Designing a helical minibinder against an Spx/MgsR family regulator

The site on this bacterial Spx/MgsR family RNA polymerase-binding regulatory protein offers little exposed hydrophobic surface. Its short helical stretches and loops are rich in lysine, arginine and small polar residues. An 87-residue minibinder must therefore find a close fit among flexible, charged side chains that water already solvates well. All structures and outcomes here are computed by a model, so every affinity is a prediction and none is a measurement.

Target sequence: MALTVYGIPTCGTCKKACQWLDSHGIAYSFVNTKLNPPNRETIADWVNTLGAKPMRNTSGQSYRALGDEKKTWTDDQWIDAFAADAMLLKRPLWVKDSQAVLVGFRASDDELKVALG

Starting binder: SEEEERQFFMEVVEKIHEASEFADDVIIKLKKKGGKESERVIKELEKEFKVLDKFMKDLDSLSADPKEKSKMERRLDRLKRKYRKYL

Predicted complex (target, then binder):
């Protein structure tokens, strides 16, 4: 039973998520997606599970650097974009037993425990 | 509680994602329109992005202070009201 958190270790949301995991005694691995970007196949699996829309980091410079064509991209085109630049991925992204279960850190404690349990 | 503090800040984070997307849409429209006025507004929005980027960077050091949340929420509302006319 393996929980992996994908994100950026200096990101405030990721820090809060890791602090929450530590305080609840939940074991996890952390993958720095800037240093170890997930491959296209992994990203495709995530998008097939979560959809591309909730996975988009719309608050960063990488998103703003994309052209207006992003407004008409399919999920497959978003998979290509995520594979080319992991900073486009909303974080943290939570993977349990090789399946994406959540993105972000908005879920309630009860929802988190269910998704991670 | 810890959960209330988390929901408090994550709600603002989601609003920042939404406002950032809104501002990016405005910039896209203004770049297509062109002109001196458009360039001025784009620079204003780029300054707003710097403020939002700093808030996101400093998130874990910001306590669950209702005043900080309210300040950011009011800022995001002002940004939307000021720049909606360019869409």
């Amino acid at each position: 039973m393996a929980l992996t958190v994908y994100g950026i270790p200096t990101c405030g949301t990721c820090k809060k998520a890791c602090q929450w995991l530590d305080s609840h005694g939940i074991a996890y691995s952390f993958v720095n997606t800037k240093l170890n970007p997930p491959n296209r196949e992994t990203i495709a699996d995530w998008v097939n599970t979560l959809g591309a829309k909730p996975m988009r980091n719309t608050s960063g410079q990488s998103y703003r650097a994309l052209g207006d064509e992003k407004k008409t991209w399919t999920d497959d085109q978003w998979i290509d974009a995520f594979a080319a630049d992991a900073m486009l991925l909303k974080r943290p992204l939570w993977v349990k037993d090789s399946q994406a279960v959540l993105v972000g850190f908005r879920a309630s404690d009860d929802e988190l425990k269910v998704a991670l349990g | 509680s810890e959960e209330e503090e988390r929901q408090f800040f994550m709600e603002v984070v989601e609003k920042i994602h939404e406002a950032s997307e809104f501002a990016d849409d405005v910039i896209i429209k203004l770049k297509k329109k062109g002109g001196k006025e458009s360039e001025r507004v784009i620079k204003e929005l780029e300054k707003e992005f710097k403020v939002l980027d700093k808030f996101m960077k400093d998130l874990d050091s910001l306590s669950a202070d209702p005043k900080e949340k309210s300040k950011m929420e009011r800022r995001l509302d002002r940004l939307k009201r000021k720049y909606r006319k360019y869409l």

The binder's first helix runs along the site, from the target's Asp109 and Arg106, past its Asn57 to Ser59 loop, to its Asp68 and Lys71. The second helix reaches the target's Arg64 and Lys15. Each round modifies the parent, meaning the best design so far.

Round 1 changes aspartate 53 to lysine in the second helix, and predicted affinity is much lower. Asp53 forms a salt bridge with the target's Arg64, whereas lysine finds no lasting partner. Putting a positive charge where the arginine's counterion was is the likely cause. The binder's His17 also loses contacts with the target's Thr58 and Lys90.

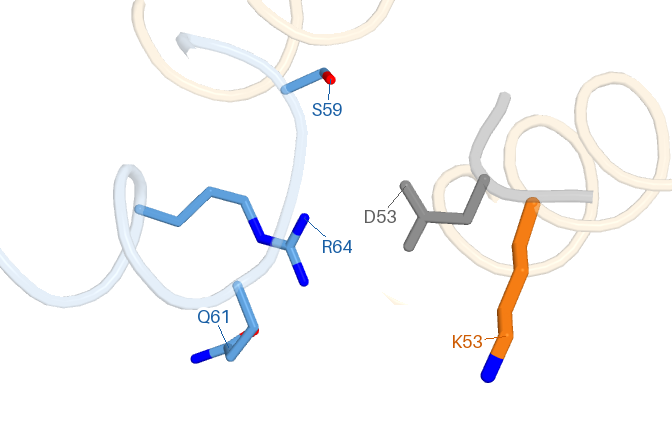
Aspartate 53 to lysine near the target's Ser59, Gln61 and Arg64, with the old side chain gray, the new one orange and target residues blue. Dashes in these pictures mark polar contacts in a single prediction; the discussion ignores those that don't recur across predictions.

Round 2 combines glutamate 14 to lysine with aspartate 60 to glutamate, which is expected to reduce affinity. In the first helix, Glu14 bridges to the target's Lys90 and lies against Arg106. Lysine gives up the bridge and brings its own positive charge close to that arginine. In the second helix, the longer Glu60 fails to keep the aspartate's salt bridge with the target's Lys15. Either loss could be responsible.

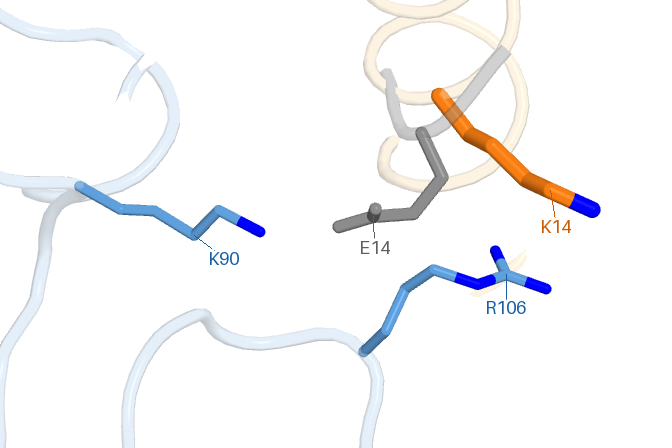
Glutamate 14 to lysine, with the target's Lys90 and Arg106.

In round 3, glutamate 11 to alanine and valine 13 to phenylalanine, both in the first helix, give a much lower predicted affinity. Ala11 no longer reaches the target's Arg106, while Phe13 presses against the target's Thr13, which valine only grazes. The binder's His17 and Leu59 lose contacts too. The ring may be too bulky here, but its effect cannot be separated from that of removing the glutamate.

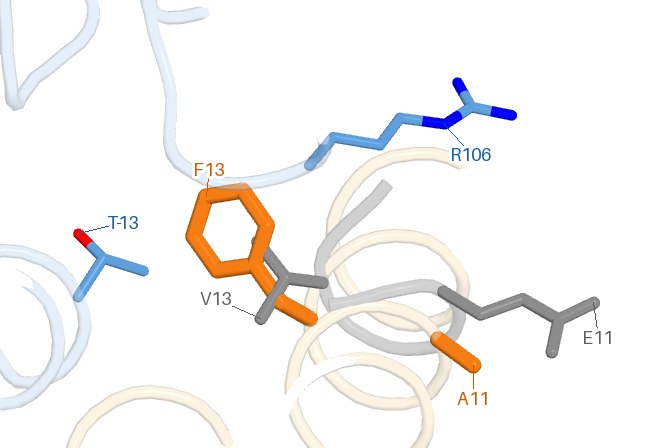
Valine 13 to phenylalanine and glutamate 11 to alanine, with the target's Thr13 and Arg106.

Round 4 pairs methionine 10 to alanine with lysine 29 to valine, and predicted affinity is higher. Met10 lies against the target's Thr13, Phe105 and Arg106, and alanine keeps only the contact with Arg106. Position 29, further along the first helix, has no persistent target contact in either form. Elsewhere, the binder's Ile28 gains the target's Lys71, and its Asp60 gains a contact with Cys11 and a hydrogen bond to the Gly12 backbone, although its Arg6 and Gln7 each lose a hydrogen bond. A smaller residue at 10 may let the helices settle differently, but neither replacement is tested alone. Both are carried into the new parent.

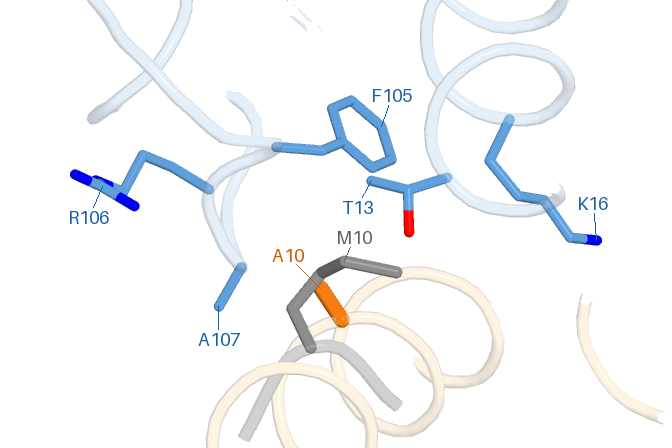
Methionine 10 to alanine, with the target's Thr13, Lys16, Phe105, Arg106 and Ala107.

Round 5 takes phenylalanine 49 to histidine in the second helix, a change expected to reduce affinity sharply. Both rings rest against the target's Arg64, but the binder loses the bridge from its Glu14 to Lys90 and the contact from its Ile28 to Lys71. The smaller, more polar imidazole is probably a poorer surface for the arginine than a phenyl ring, and it may also support the binder's fold less well.

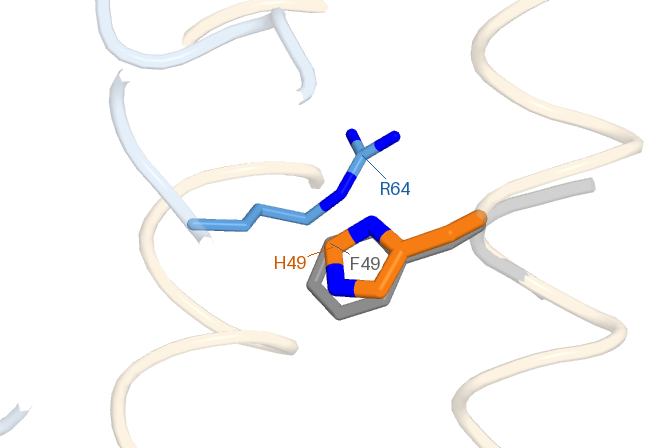
Phenylalanine 49 to histidine, with the target's Arg64.

With aspartate 24 to glutamate in round 6, predicted affinity is far lower. This first-helix position keeps its salt bridge to the target's Lys70 and adds contacts with Tyr63 and Arg64. Further away, the binder's Glu3 and Asp60 lose hydrogen bonds to the target backbone. The extra methylene may be accommodated at the expense of the fit elsewhere, so added local contact is no guarantee of a gain.

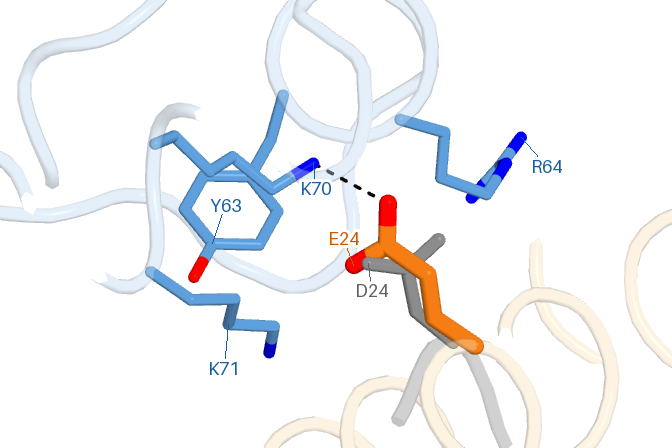
Aspartate 24 to glutamate, with the target's Tyr63, Arg64, Lys70 and Lys71.

Round 7 introduces phenylalanine 49 to tryptophan and aspartate 60 to threonine, and the pair is expected to reduce affinity greatly. Tryptophan stays against the target's Arg64, reaches Gln61 and donates a hydrogen bond to the Ser59 backbone, but the neighboring bridge from the binder's Asp53 to Arg64 disappears. Thr60 touches the target's Gly12 and Lys15 without the aspartate's hydrogen bonds. Crowding around the arginine and the loss of those bonds are both plausible causes.

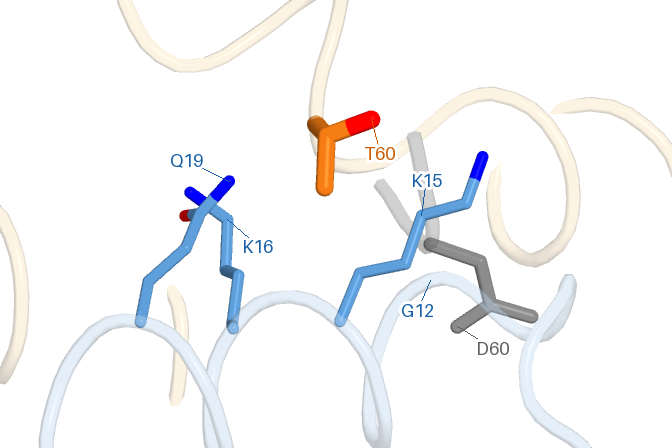
Aspartate 60 to threonine, with the old binder laid onto the new pose and the target's Gly12, Lys15, Lys16 and Gln19.

Round 8 makes serine 20 to asparagine and serine 61 to glutamine, and predicted affinity is lower. Ser20, in the first helix, only brushes the target's Thr58 and Ser59, whereas asparagine hydrogen-bonds to Thr58. Gln61, in the second helix, loses the serine's faint contact with the target's Lys15. The binder's His17 gains a hydrogen bond to Thr58 but slips off Ser59, and its Phe9 leaves Lys16. These mixed changes do not clearly explain the result.

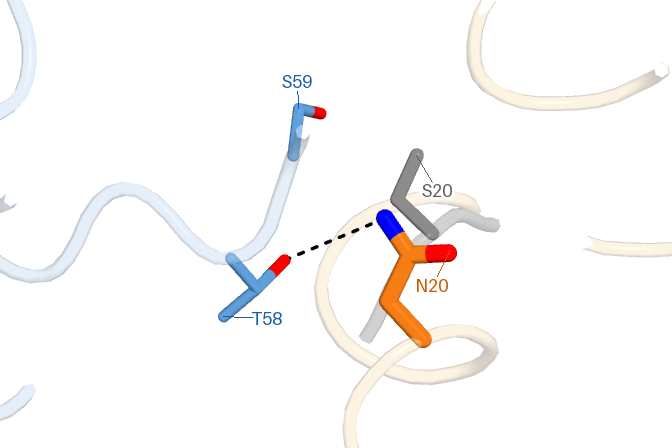
Serine 20 to asparagine, with the target's Thr58 and Ser59.

For round 9, isoleucine 28 to arginine and phenylalanine 49 to glutamate leave predicted affinity much lower. In the parent, Ile28 sits against the target's Asp68 and Lys71, and Phe49 against Arg64. The variant cannot be placed reliably on the target, so its contacts are unknown. Each new charge looks complementary to a nearby target residue, but together they remove nonpolar surface from both helices.

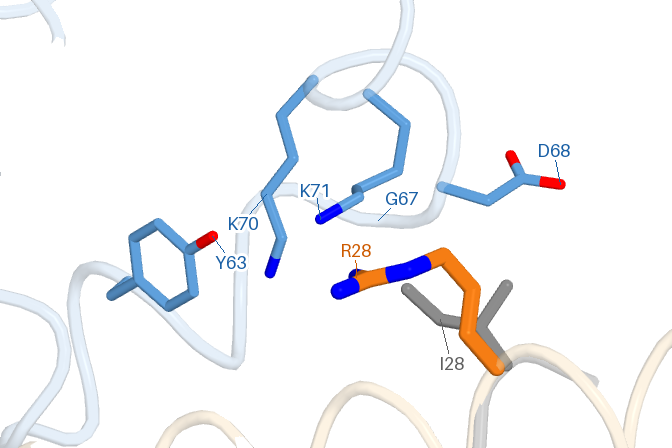
Isoleucine 28 to arginine, with the variant laid onto the parent's pose and the target's Tyr63, Gly67, Asp68, Lys70 and Lys71.

Round 10 changes histidine 17 to lysine, which is expected to reduce affinity substantially. Midway along the first helix, His17 fits against the target's Asn57, Ser59 and Lys90, and its backbone hydrogen-bonds to Thr58. Lysine retains only Ser59 and puts a positive charge near Lys90. A compact, largely neutral ring appears to suit this loop better than a flexible cation.

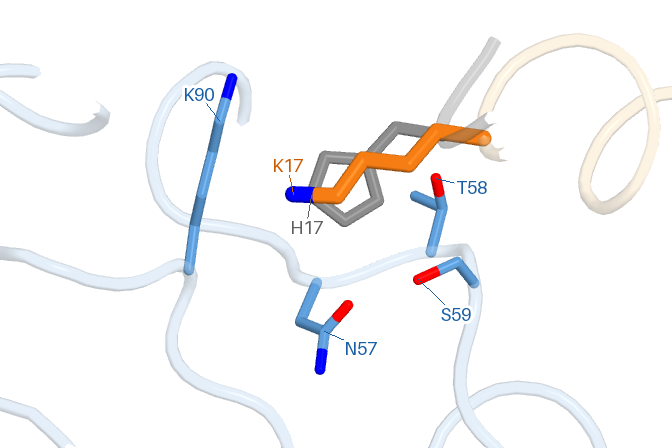
Histidine 17 to lysine, with the target's Asn57, Thr58, Ser59 and Lys90.

After isoleucine 28 to leucine in round 11, predicted affinity is essentially unchanged. Leucine keeps the contacts with the target's Asp68 and Lys71 and also touches Gly67. The two aliphatic shapes seem to cover this patch about equally well, and the parent keeps isoleucine.

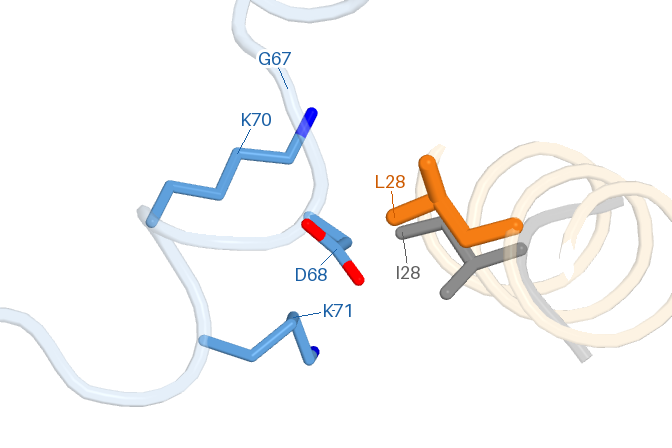
Isoleucine 28 to leucine, with the target's Gly67, Asp68, Lys70 and Lys71.

Round 12 tries aspartate 53 to leucine, and predicted affinity is far lower. The model finds no dependable arrangement for the complex. Leucine cannot form the salt bridge to the target's Arg64, which suggests that losing the carboxylate is costly even without the repulsion that lysine could add.

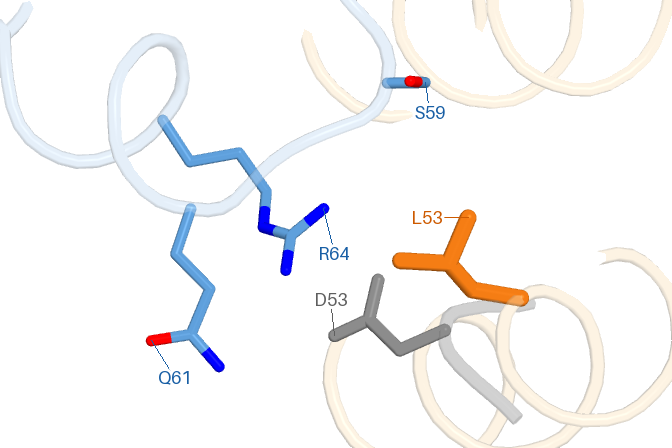
Aspartate 53 to leucine, with the variant laid onto the parent's pose and the target's Ser59, Gln61 and Arg64.

In round 13, aspartate 53 to glutamate is expected to reduce affinity. The bridge to the target's Arg64 survives, and the penalty is milder than with lysine or leucine. Charge thus seems to be the first requirement here, with the shorter, less flexible aspartate probably presenting it better.

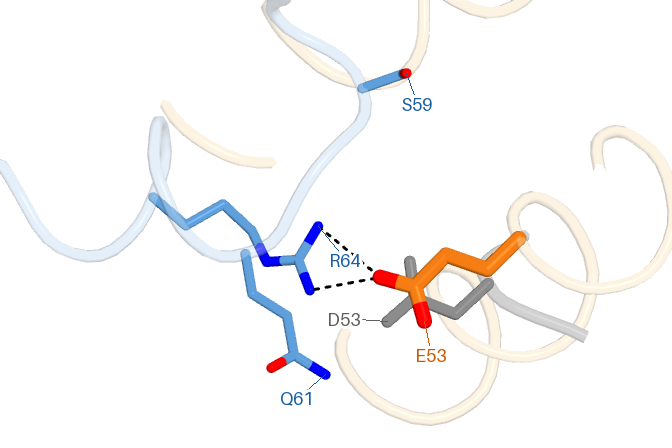
Aspartate 53 to glutamate, with the target's Ser59, Gln61 and Arg64.

Round 14 changes phenylalanine 49 to aspartate, giving a much lower predicted affinity. Aspartate stays against the target's Arg64 and forms a salt bridge with it. However, the binder moves on the target, its Ile28 leaving Lys71 and its Asp60 leaving Cys11 and the Gly12 backbone. As with histidine, touching the arginine is not enough, and the phenyl ring's size and hydrophobicity may be what keep the helices seated.

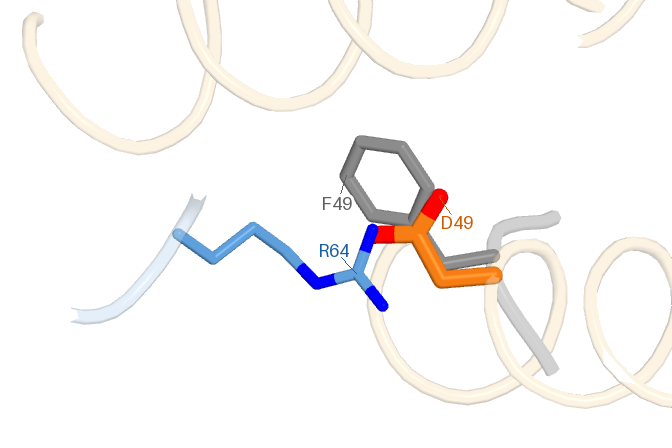
Phenylalanine 49 to aspartate, with the target's Arg64.

Round 15 makes aspartate 24 to glutamine, and predicted affinity is lower. The salt bridge to the target's Lys70 becomes a hydrogen bond, and glutamine also reaches Tyr63, Arg64 and the Thr58 backbone. The binder's Lys32 loses its bridge to Asp68. Since glutamate keeps the charge and fares worse still, the extra length they share is a likelier problem than charge alone.

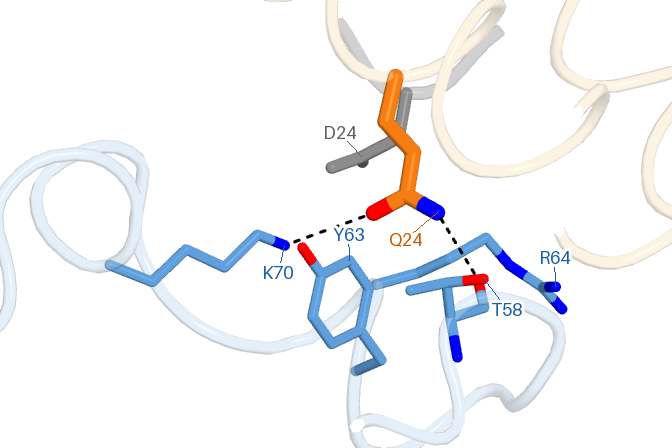
Aspartate 24 to glutamine, with the target's Thr58, Tyr63, Arg64 and Lys70.

Isoleucine 28 to proline, in round 16, is expected to reduce affinity severely. Proline touches the target's Asp68 but not Lys71, while the binder's Lys32 loses its bridge to Asp68 and its Asp60 loses the Gly12 hydrogen bond. Unlike leucine, proline lacks a backbone NH and probably distorts the first helix.

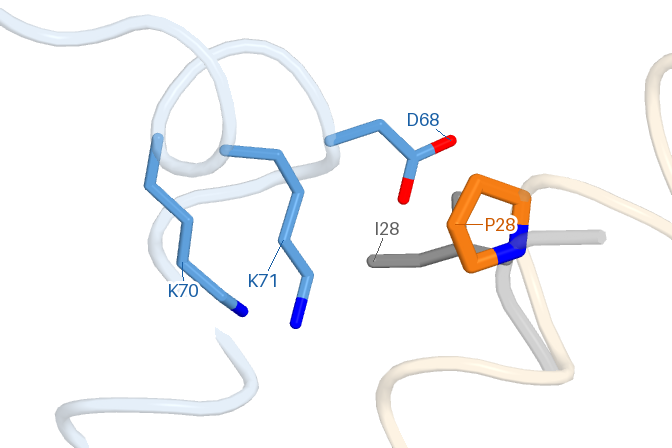
Isoleucine 28 to proline, with the target's Asp68, Lys70 and Lys71.

Round 17 changes aspartate 65 to threonine, and predicted affinity is higher. The position lies in the loop after the second helix, and neither residue holds a contact with the target. The binder's Ser20 regains the target's Ser59 and its Asp60 settles against Gly12, while its His17 leaves Lys90. The contacts offer no direct explanation, though an effect on the loop's shape is possible. This replacement is kept.

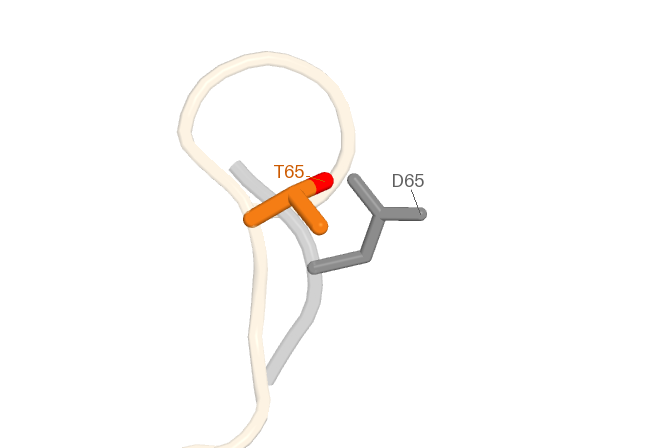
Aspartate 65 to threonine, with no target residue close enough to be drawn.

The best design carries methionine 10 to alanine, lysine 29 to valine and aspartate 65 to threonine. Its predicted affinity is much higher than that of the starting binder, and its interface is modelled with confidence.

Final binder: SEEEERQFFAEVVEKIHEASEFADDVIIVLKKKGGKESERVIKELEKEFKVLDKFMKDLDSLSATPKEKSKMERRLDRLKRKYRKYL

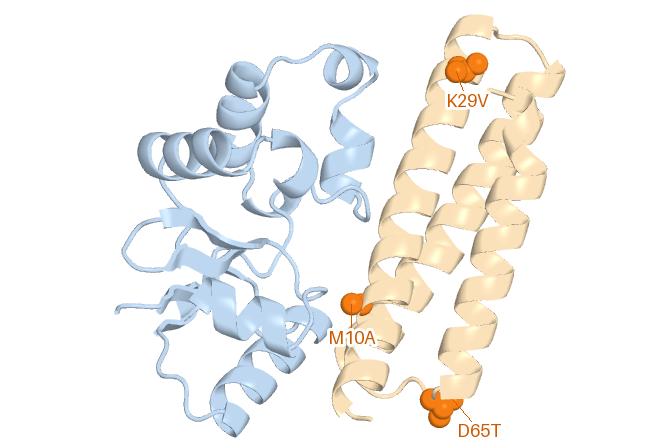
The whole final complex, with the target pale blue, the binder pale orange and the side chains that differ from the start as orange spheres.

The predictions favor a binder that meets this target's basic residues with short carboxylates and well-fitted nonpolar groups. The target's Arg64 is best served by aspartate at binder position 53 together with phenylalanine at 49, and its Lys70 by aspartate at 24. Histidine at 17 suits the target's Asn57 to Ser59 loop, and isoleucine or leucine at 28 covers its Asp68 and Lys71.

Evidence is weaker for Glu14 against the target's Lys90, Asp60 against its Gly12 and Lys15, and a small residue at 10, since each is changed only in a pair. The binder's Glu3 and Arg6 hold the target's Phe105 to Asp109 stretch, its Phe9 and Leu62 lie against Gly12 and Lys16, its Glu21 and Asp25 bridge to Lys71, and its Lys32 bridges to Asp68, but these positions are untested.

The predictions disfavor lysine facing the target's Arg64 or Lys90, longer side chains at 24 and 53, polar substitutes for Phe49, and proline within the first helix. Extra local contacts often accompany a lower predicted affinity, so the modelled results favor preserving the fit along the whole site while exploring peripheral positions such as 65.